# Mutating a nanobody against a Bacillus spore coat protein

The starting design was a nanobody (VHH) that lay against loops and strands of a Bacillus spore coat protein, using all three complementarity-determining regions (CDRs) and part of its framework. All structures and binding outcomes were computed, and none was measured.

Target sequence: MVNYINKPQSSLYTILEMIREKKEVIPFCLITPNGNLFNTVSVNGRFGTVYSPVFTMKELDRESGCLVLNVLIPVDMEGCPVEIGSDLYSLLFTKDHITMNVDCLCGIIPLPPELINRYLPIPEPKCK

Starting design: EVQLVESGGGLVQAGGSLRLSCVASGITFDDNALAWYRQPPGNERDWVATIGLYRINYADSVKGRFTVSRDNAKNTLYLQMNSLEPEDTATYYCWDEQDGIWGQGTLVTVSS

The predicted pose of the binder on its target:
């Protein structure tokens, strides 16, 4: 007689699937095994080099565990980059993507969807 | 050089309609978040409408009267303005949020 052990699925996969199934696009931060937020780089002509911890899901391949993320930039009321814990007003999409393995992550922090492309009351083309 | 050029402004009587266009050159709009702003004479620039990848939003003062749309094949952003009121008199500006670029503006004057 063969006994099978039922493996629990990663709770992170379950959460990511729930996010994928939502009708709204959910922005989020990701936590690495050492407890830090995962940051990636966005390079563009407007801001130069900016590190951002904010993403939305582009694709999730359950078989390979590959997660493709759109990178968003947290910005203030002028549309200028800020850190998540400071003067956050809106989340601006970039054209940057990053692919990573879900197994490299320990957690996910959802953010309010209404922050995505929240209109800027005083847009500033040149942030200095 | 990158430019956004608005057109379609002019003088119109209250209750009338206008369609504004914003054509990009030197860049492609793609799925950029794009917006219309307006600056009434002697006042600050105010937000009118945004068309993004997931949502379209309008200022309360224009909801139901204005419609923003885009045609990526023509690299053009549109603003259809109906039921115009004298308070809509302003210079209308196109804003590309992704690239941080303003257009030069097109004047809309609504007479009573």
């Amino acid at each position: 007689m063969v006994n099978y052990i039922n493996k629990p699925q990663s709770s992170l996969y379950t959460i990511l699937e729930m996010i994928r199934e939502k009708k709204e696009v959910i922005p989020f931060c990701l936590i690495t095994p050492n407890g830090n937020l995962f940051n990636t780089v966005s390079v563009n002509g407007r801001f130069g080099t900016v590190y951002s911890p904010v993403f939305t899901m582009k694709e999730l391949d359950r078989e390979s565990g590959c997660l493709v993320l759109n990178v968003l930039i947290p910005v203030d009321m002028e549309g200028c980059p800020v850190e998540i814990g400071s003067d956050l007003y809106s989340l601006l999409f970039t054209k940057d993507h990053i692919t990573m393995n879900v197994d490299c992550l320990c957690g996910i922090i959802p953010l309010p969807p209404e922050l995505i492309n929240r209109y800027l009351p005083i847009p500033e083309p040149k942030c200095k | 050089e990158v430019q956004l050029v608005e057109s379609g402004g002019g003088l119109v009587q209250a209750g009338g309609s206008l369609r504004l266009s914003c054509v990009a050159s030197g860049i492609t709009f793609d799925d950029n978040a794009l917006a219309w702003y307006r600056q009434p004479p002697g006042n600050e620039r105010d937000w009118v409408a945004t068309i993004g990848l997931y949502r379209i939003n309008y200022a309360d003062s224009v909801k139901g009267r204005f419609t923003v749309s885009r045609d990526n094949a023509k690299n053009t952003l549109y603003l259809q303005m109906n039921s115009l009121e004298p308070e809509d008199t302003a210079t209308y500006y196109c804003w590309d949020e992704q690239d941080g670029i303003w257009g030069q503006g097109t004047l809309v004057t609504v007479s009573s």

Numbering is sequential along each chain and follows no antibody scheme. In CDR1, D30 formed a salt bridge with target K95, and A33 touched target N117. In CDR2, Y54 rested against target V25 and F93, while R55 hydrogen-bonded to the backbone of target I116. In CDR3, W95 met target R46, P123 and P125, E97 met target R46, L92 and L120, and Q98 hydrogen-bonded to the backbone of target F93. Framework residues Y37, W47 and W102 covered target Y119, L120, P123 and P125.

Each variant was built on and compared with the template, the best design at that point.

## 1. Y54R and R55H

Introducing Y54R and R55H in CDR2 was predicted to lower binding sharply. The pair removed the ring beside target V25 and F93 and the arginine bonded to target I116. The variant could not be placed reliably, and neither mutation could be blamed alone.

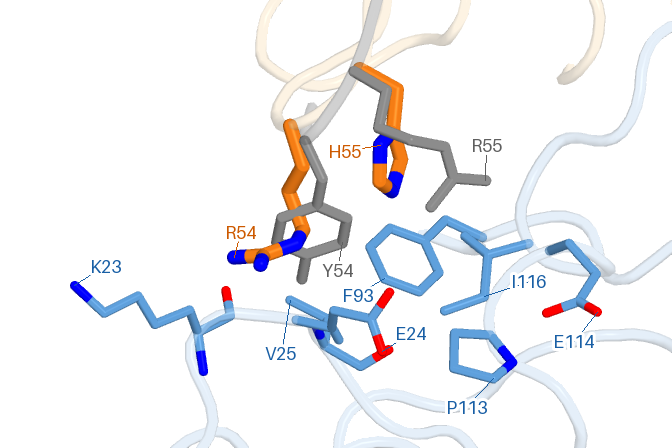
Y54R and R55H overlaid on the template's pose, with old side chains gray, new ones orange and target residues, including V25, F93 and I116, blue. Throughout, dashed lines are the polar contacts of just the one model drawn; some don't hold up in repeat predictions, and the text doesn't count them.

## 2. R55Y

R55Y was examined alone, and the prediction was greatly reduced binding. No dependable pose emerged. Tyrosine probably could not reproduce the hydrogen bond that the long, flexible arginine had donated to the backbone of target I116.

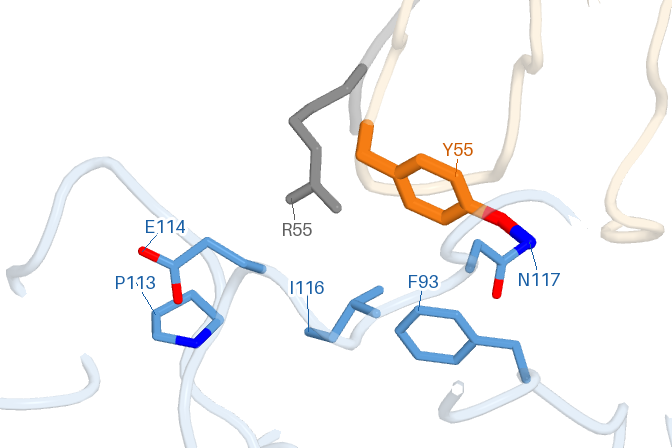
R55Y beside target P113, E114 and I116.

## 3. L53W and G100S

With L53W in CDR2 and G100S in CDR3, the binder was predicted to fall far below the template. L53 had only grazed target F93 and N117, as G100 had target R46 and P125. These light contacts did not explain why the variant lacked a reliable pose.

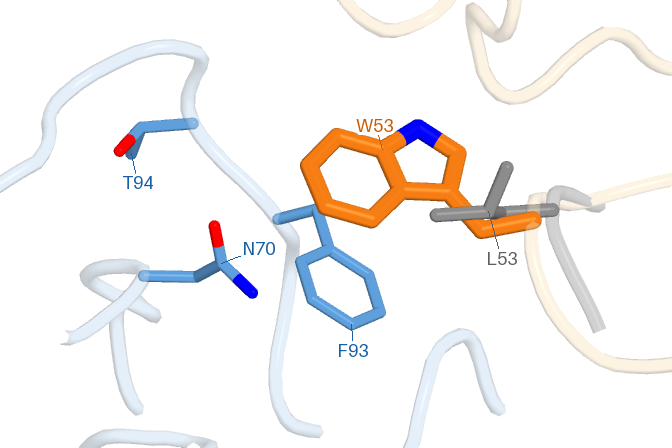
L53W beside target N70, F93 and T94.

## 4. Y54L and G100Y

Introducing Y54L and G100Y lowered predicted binding greatly and left the binder's placement uncertain. Losing the ring against target V25 and F93, adding bulk near target R46 and P125, or both may have been responsible.

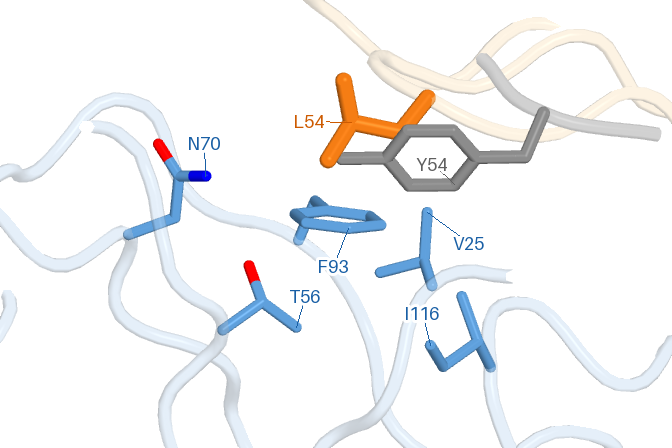
Y54L beside target V25, F93 and I116.

## 5. L53Y and Y54L

For L53Y with Y54L, the computed call was much weaker binding. The swap preserved the composition of CDR2 but moved tyrosine from its place against target V25 and F93. No credible pose resulted, suggesting that these neighbours were not interchangeable. The starting design remained the template.

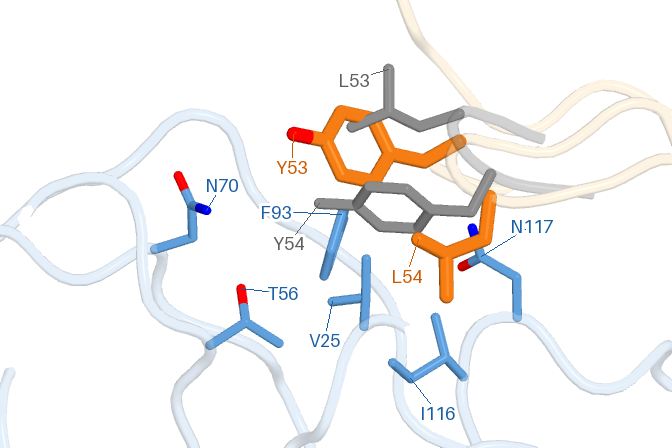
L53Y and Y54L overlaid on the template's pose near target V25, F93 and N117.

## 6. Q98Y

Carrying Q98Y in CDR3, the binder was predicted to outperform the template. Glutamine's hydrogen bond to the backbone of target F93 gave way to tyrosine packing against target N44, T94 and K95. The broad ring plausibly buried enough surface to outweigh the lost bond. Q98Y was carried forward.

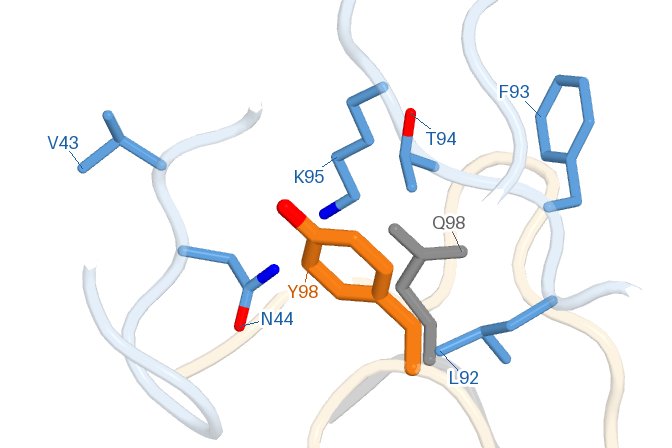
Q98Y beside target N44, F93, T94 and K95.

## 7. Y54L and R55M

Introducing Y54L and R55M was predicted to weaken binding severely. In the template, Y54 touched target V25, and R55 hydrogen-bonded to the backbone of target P113, E114 and I116. A methionine side chain cannot donate such bonds, which may explain the lack of a reliable pose, although Y54L could also have contributed.

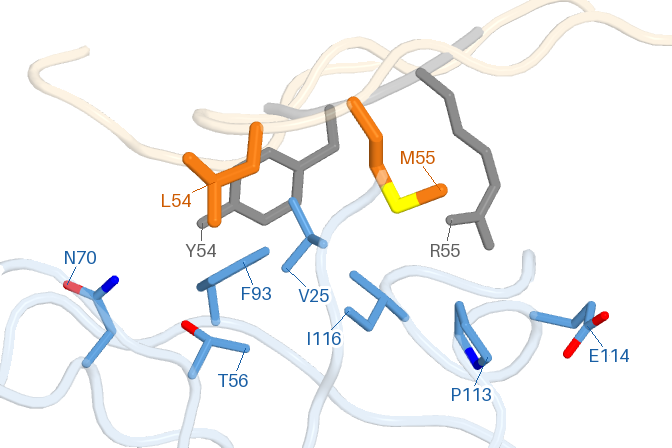
Y54L and R55M beside target V25, P113, E114 and I116.

## 8. Y98V

The prediction for Y98V was reduced binding. Where tyrosine had lain against target N44, T94 and K95, valine only brushed target N44, R46 and F93. Its short, branched side chain apparently supplied little packing and could offer no hydrogen bond in exchange. Y98 was kept.

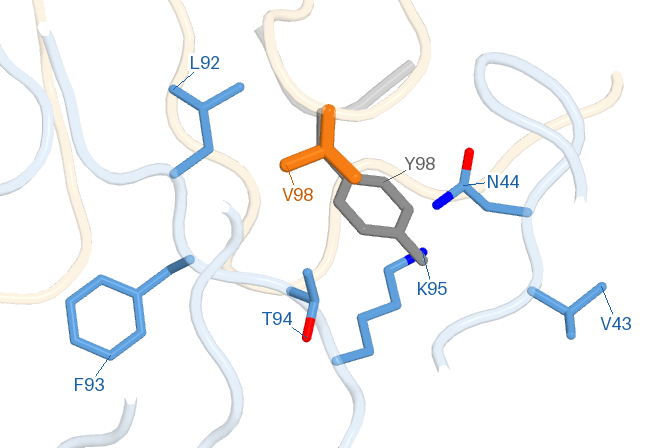
Y98V beside target N44, F93, T94 and K95.

## 9. G100D

With G100D, the binder was predicted to underperform the template by a wide margin. Glycine had made only glancing contact with target R46 and P125. Despite that nearby positive charge, aspartate gave no trustworthy pose, so CDR3 may have needed glycine's small size or backbone freedom.

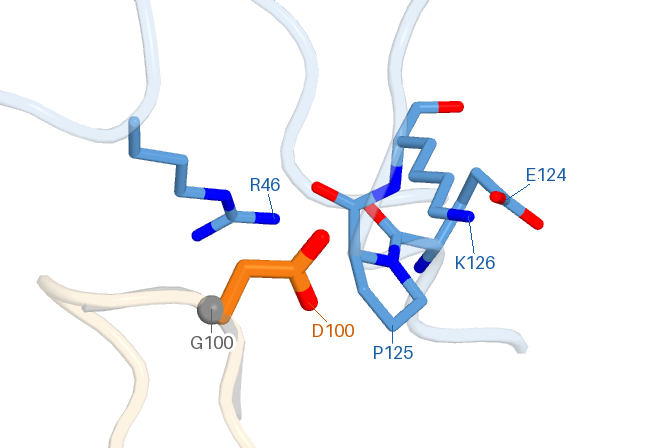
G100D overlaid on the template's pose near target R46, E124, P125 and K126.

## 10. D31E and N57Q

Introducing D31E in CDR1 and N57Q in CDR2 raised predicted binding. Position 31 had no consistent target contact before or after. Q57, one methylene longer than the unengaged N57, reached the backbone of target N117 with a hydrogen bond, while R55 lost its bond to target P113. The added reach plausibly helped, but this pair did not isolate it. Both mutations entered the template.

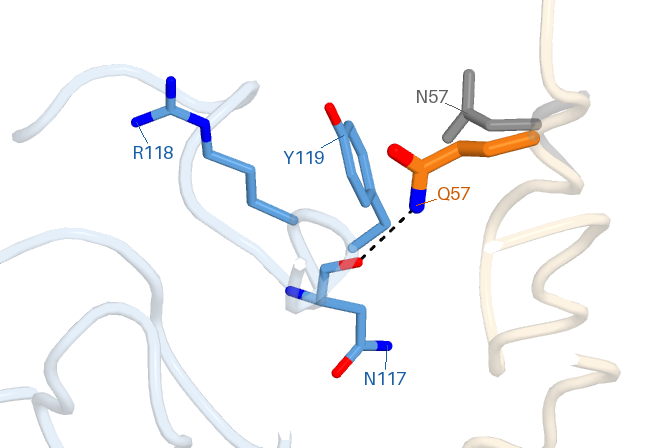
N57Q beside target N117, R118 and Y119.

## 11. T28W and Y54N

For T28W in CDR1 with Y54N in CDR2, the computed call was enhanced binding. T28 had skimmed target K95, whereas W28 made no lasting contact. Unlike Y54, which lay against target V25 and F93, N54 met target E24 and V25 and hydrogen-bonded to the latter's backbone.

Elsewhere, F29 gained packing against target T94 and K95, as did E31 against target F93. D30 lost its salt bridge to target K95, R55 its bond to target I116, and W102 its contact with target P125. The loops seemed to have resettled, and neither mutation could be credited alone. Both were carried forward.

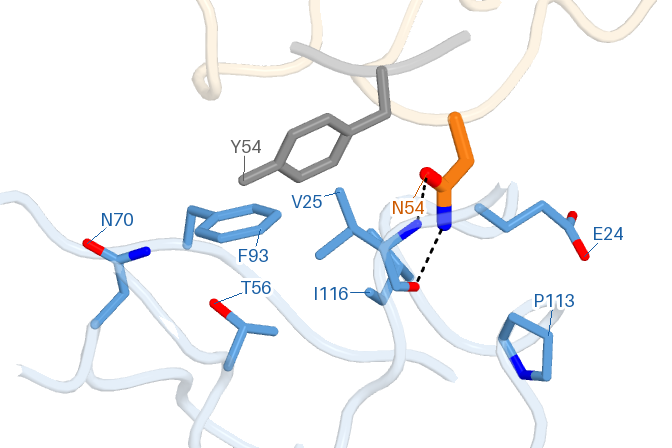
Y54N beside target E24, V25 and F93.

## 12. E31R and Y98F

With E31R and Y98F, the binder was predicted to perform like the template, which was retained. R31 met target F93 as glutamate had, suggesting that charge mattered little there. F98 kept contact with target T94 and K95 but not N44.

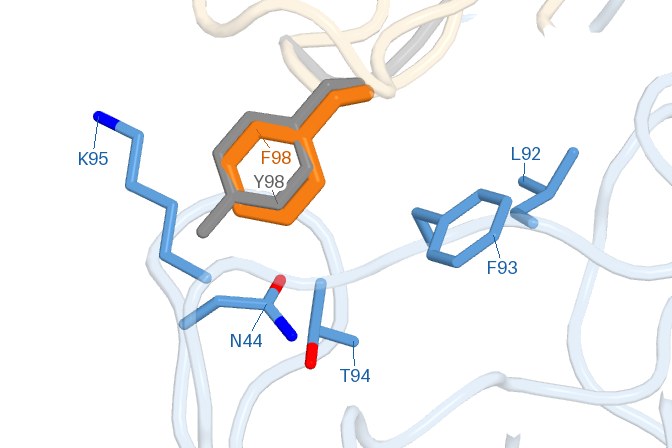
Y98F beside target N44, T94 and K95.

## 13. Q57N

Introducing the reversion Q57N lowered predicted binding. Glutamine had hydrogen-bonded to the backbone of target N117 and Y119 and rested against target R118 and Y119, but asparagine held no consistent contact. Shifts elsewhere, including new R55 salt bridges to target E24 and E114, did not compensate. This single change supported the value of glutamine's length, and Q57 stayed.

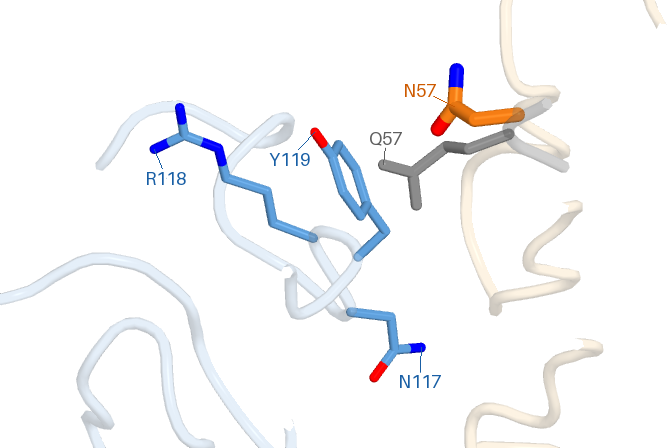
Q57N beside target N117, R118 and Y119.

## 14. Y98M

Y98M was examined, and the prediction was essentially unchanged binding. Methionine kept contact with target T94 and K95 and exchanged target N44 for F93. D99 gained a salt bridge to target K95, while F29 lost contact with target T94. These changes apparently balanced, and the template stood.

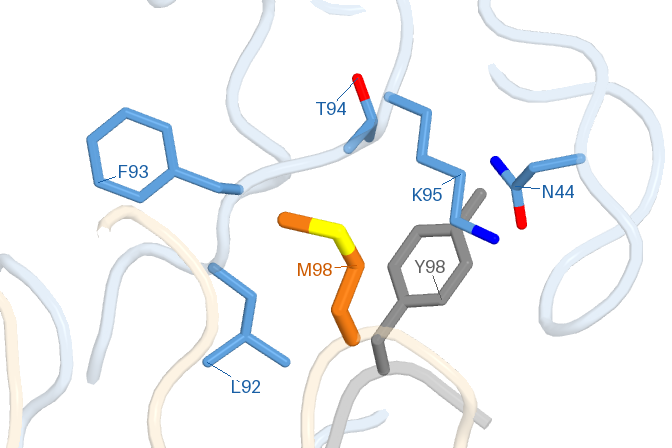
Y98M beside target F93, T94 and K95.

## 15. L53F

The L53F binder was predicted to perform about as well as the template. Phenylalanine preserved leucine's hydrophobic contact with target V25 and F93, but the backbone hydrogen bond to target N117 disappeared. Binder N54 left target V25 and bonded to target I116 and N117, perhaps compensating. L53 was kept.

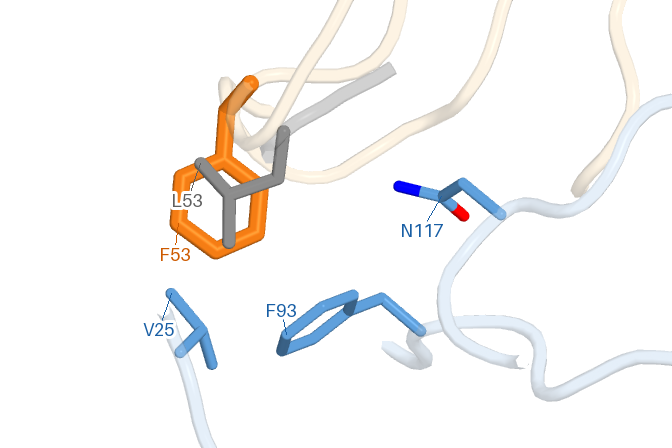
L53F beside target V25, F93 and N117.

## 16. T50Y and Y98W

Introducing T50Y in CDR2 and Y98W in CDR3 lowered predicted binding sharply. T50 had touched only target Y119, whereas Y50 also reached target N117 and R118. W98 held target T94 and K95 but lost N44. Although new polar contacts formed elsewhere, Q57 lost its bond to target N117, and F29 left target T94 and K95. Either larger ring may have displaced a useful neighbour, and neither was adopted.

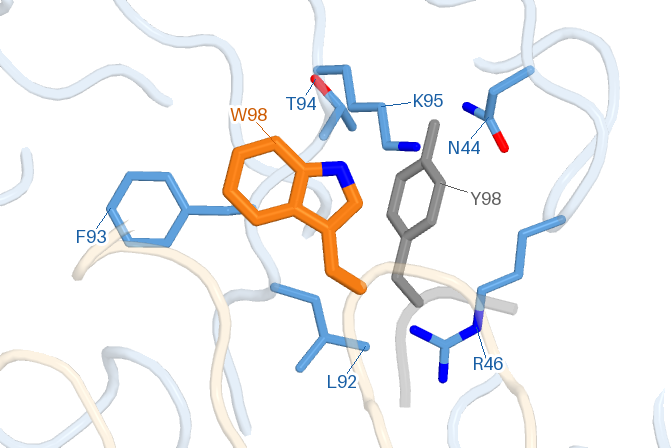
Y98W beside target N44, T94 and K95.

## 17. L53A and R55K

For L53A with R55K, the computed call was little change in binding. Alanine retained contact with target F93 but not V25 or N117, and Q57 lost contact with target R118. Lysine kept arginine's hydrogen bond to the backbone of target E114 and added one to target I116, suggesting that another flexible, positively charged donor could serve. The template was unchanged.

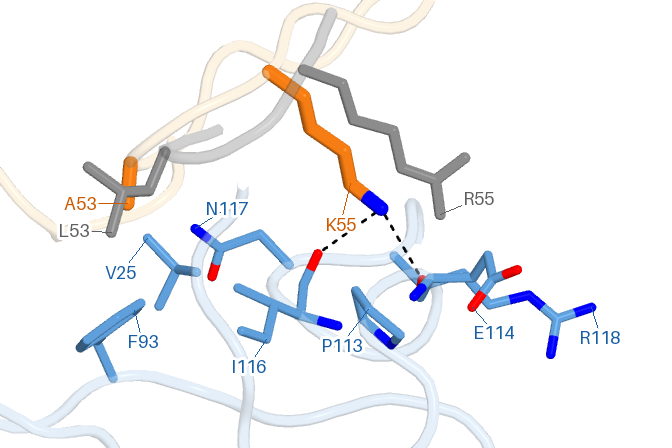
L53A and R55K beside target V25, F93, E114 and I116.

## 18. Y98S

With Y98S, the binder was predicted to roughly match the template. Serine gave up the packing against target N44, T94 and K95 but hydrogen-bonded to the backbone of target F93. That option, unavailable to valine's side chain, may explain their different outcomes, although the templates also differed. Y98 stayed.

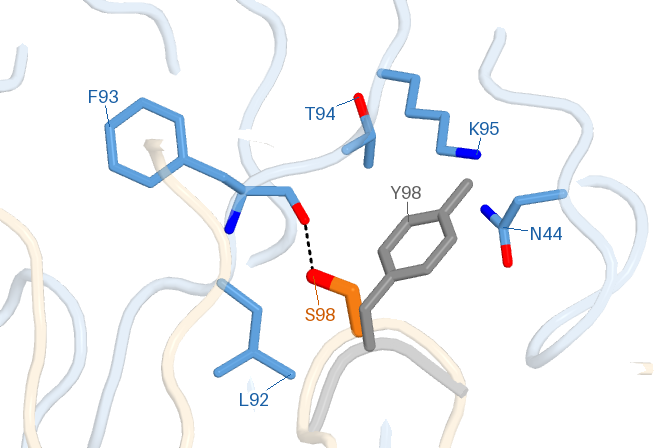
Y98S beside target N44, F93, T94 and K95.

## 19. Y98F

Introducing Y98F alone left predicted binding intact. The ring still lay against target N44 and T94, though no longer K95, so tyrosine's hydroxyl appeared dispensable. The mutation was not carried forward.

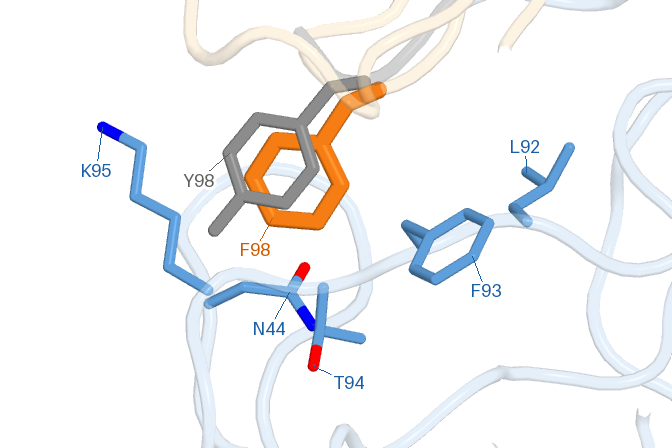
Y98F beside target N44, F93, T94 and K95.

## The final design and what the target favored

The best design was variant 11, carrying T28W, D31E, Y54N, N57Q and Q98Y. It was predicted to bind far better than the starting design, and its interface was modelled with confidence.

Final design: EVQLVESGGGLVQAGGSLRLSCVASGIWFDENALAWYRQPPGNERDWVATIGLNRIQYADSVKGRFTVSRDNAKNTLYLQMNSLEPEDTATYYCWDEYDGIWGQGTLVTVSS

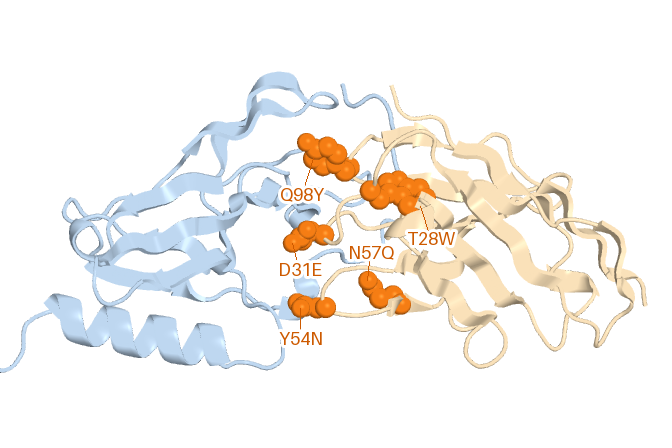
The final complex, with the target pale blue, the binder pale orange and side chains that differ from the start as orange spheres.

The predictions favored a binder that offered hydrogen bonds to the target's backbone from CDR2. Position 57 was better served by glutamine than asparagine, apparently because it reached target N117 and Y119. Position 55 suited arginine or lysine near target E114. N54 bonded to target V25, although its benefit was never separated from that of W28.

Packing surrounded these bonds. Binder F29, E31 and L53 gathered around target F93, with position 53 also tolerating phenylalanine or, alongside R55K, alanine. Position 98 accepted tyrosine, phenylalanine or methionine against the patch around target T94, or serine bonding to the nearby backbone. The binder's aromatic Y37, W47, W95 and W102 covered the target stretch from Y119 to P125, and E97 engaged target R46, L92 and L120, but none of these was varied.

The predictions argued against asparagine at 57, valine at 98, tyrosine at 55 and aspartate at 100. Every variant that replaced G100, or put anything but lysine in place of R55, fared far worse. So did those with leucine or arginine at 54, tryptophan or tyrosine at 53, or T50Y with Y98W, although these mutations were seen only in pairs. Overall, the models favored long hydrogen-bond donors at 55 and 57, a side chain able to pack or hydrogen-bond at 98, and glycine at 100.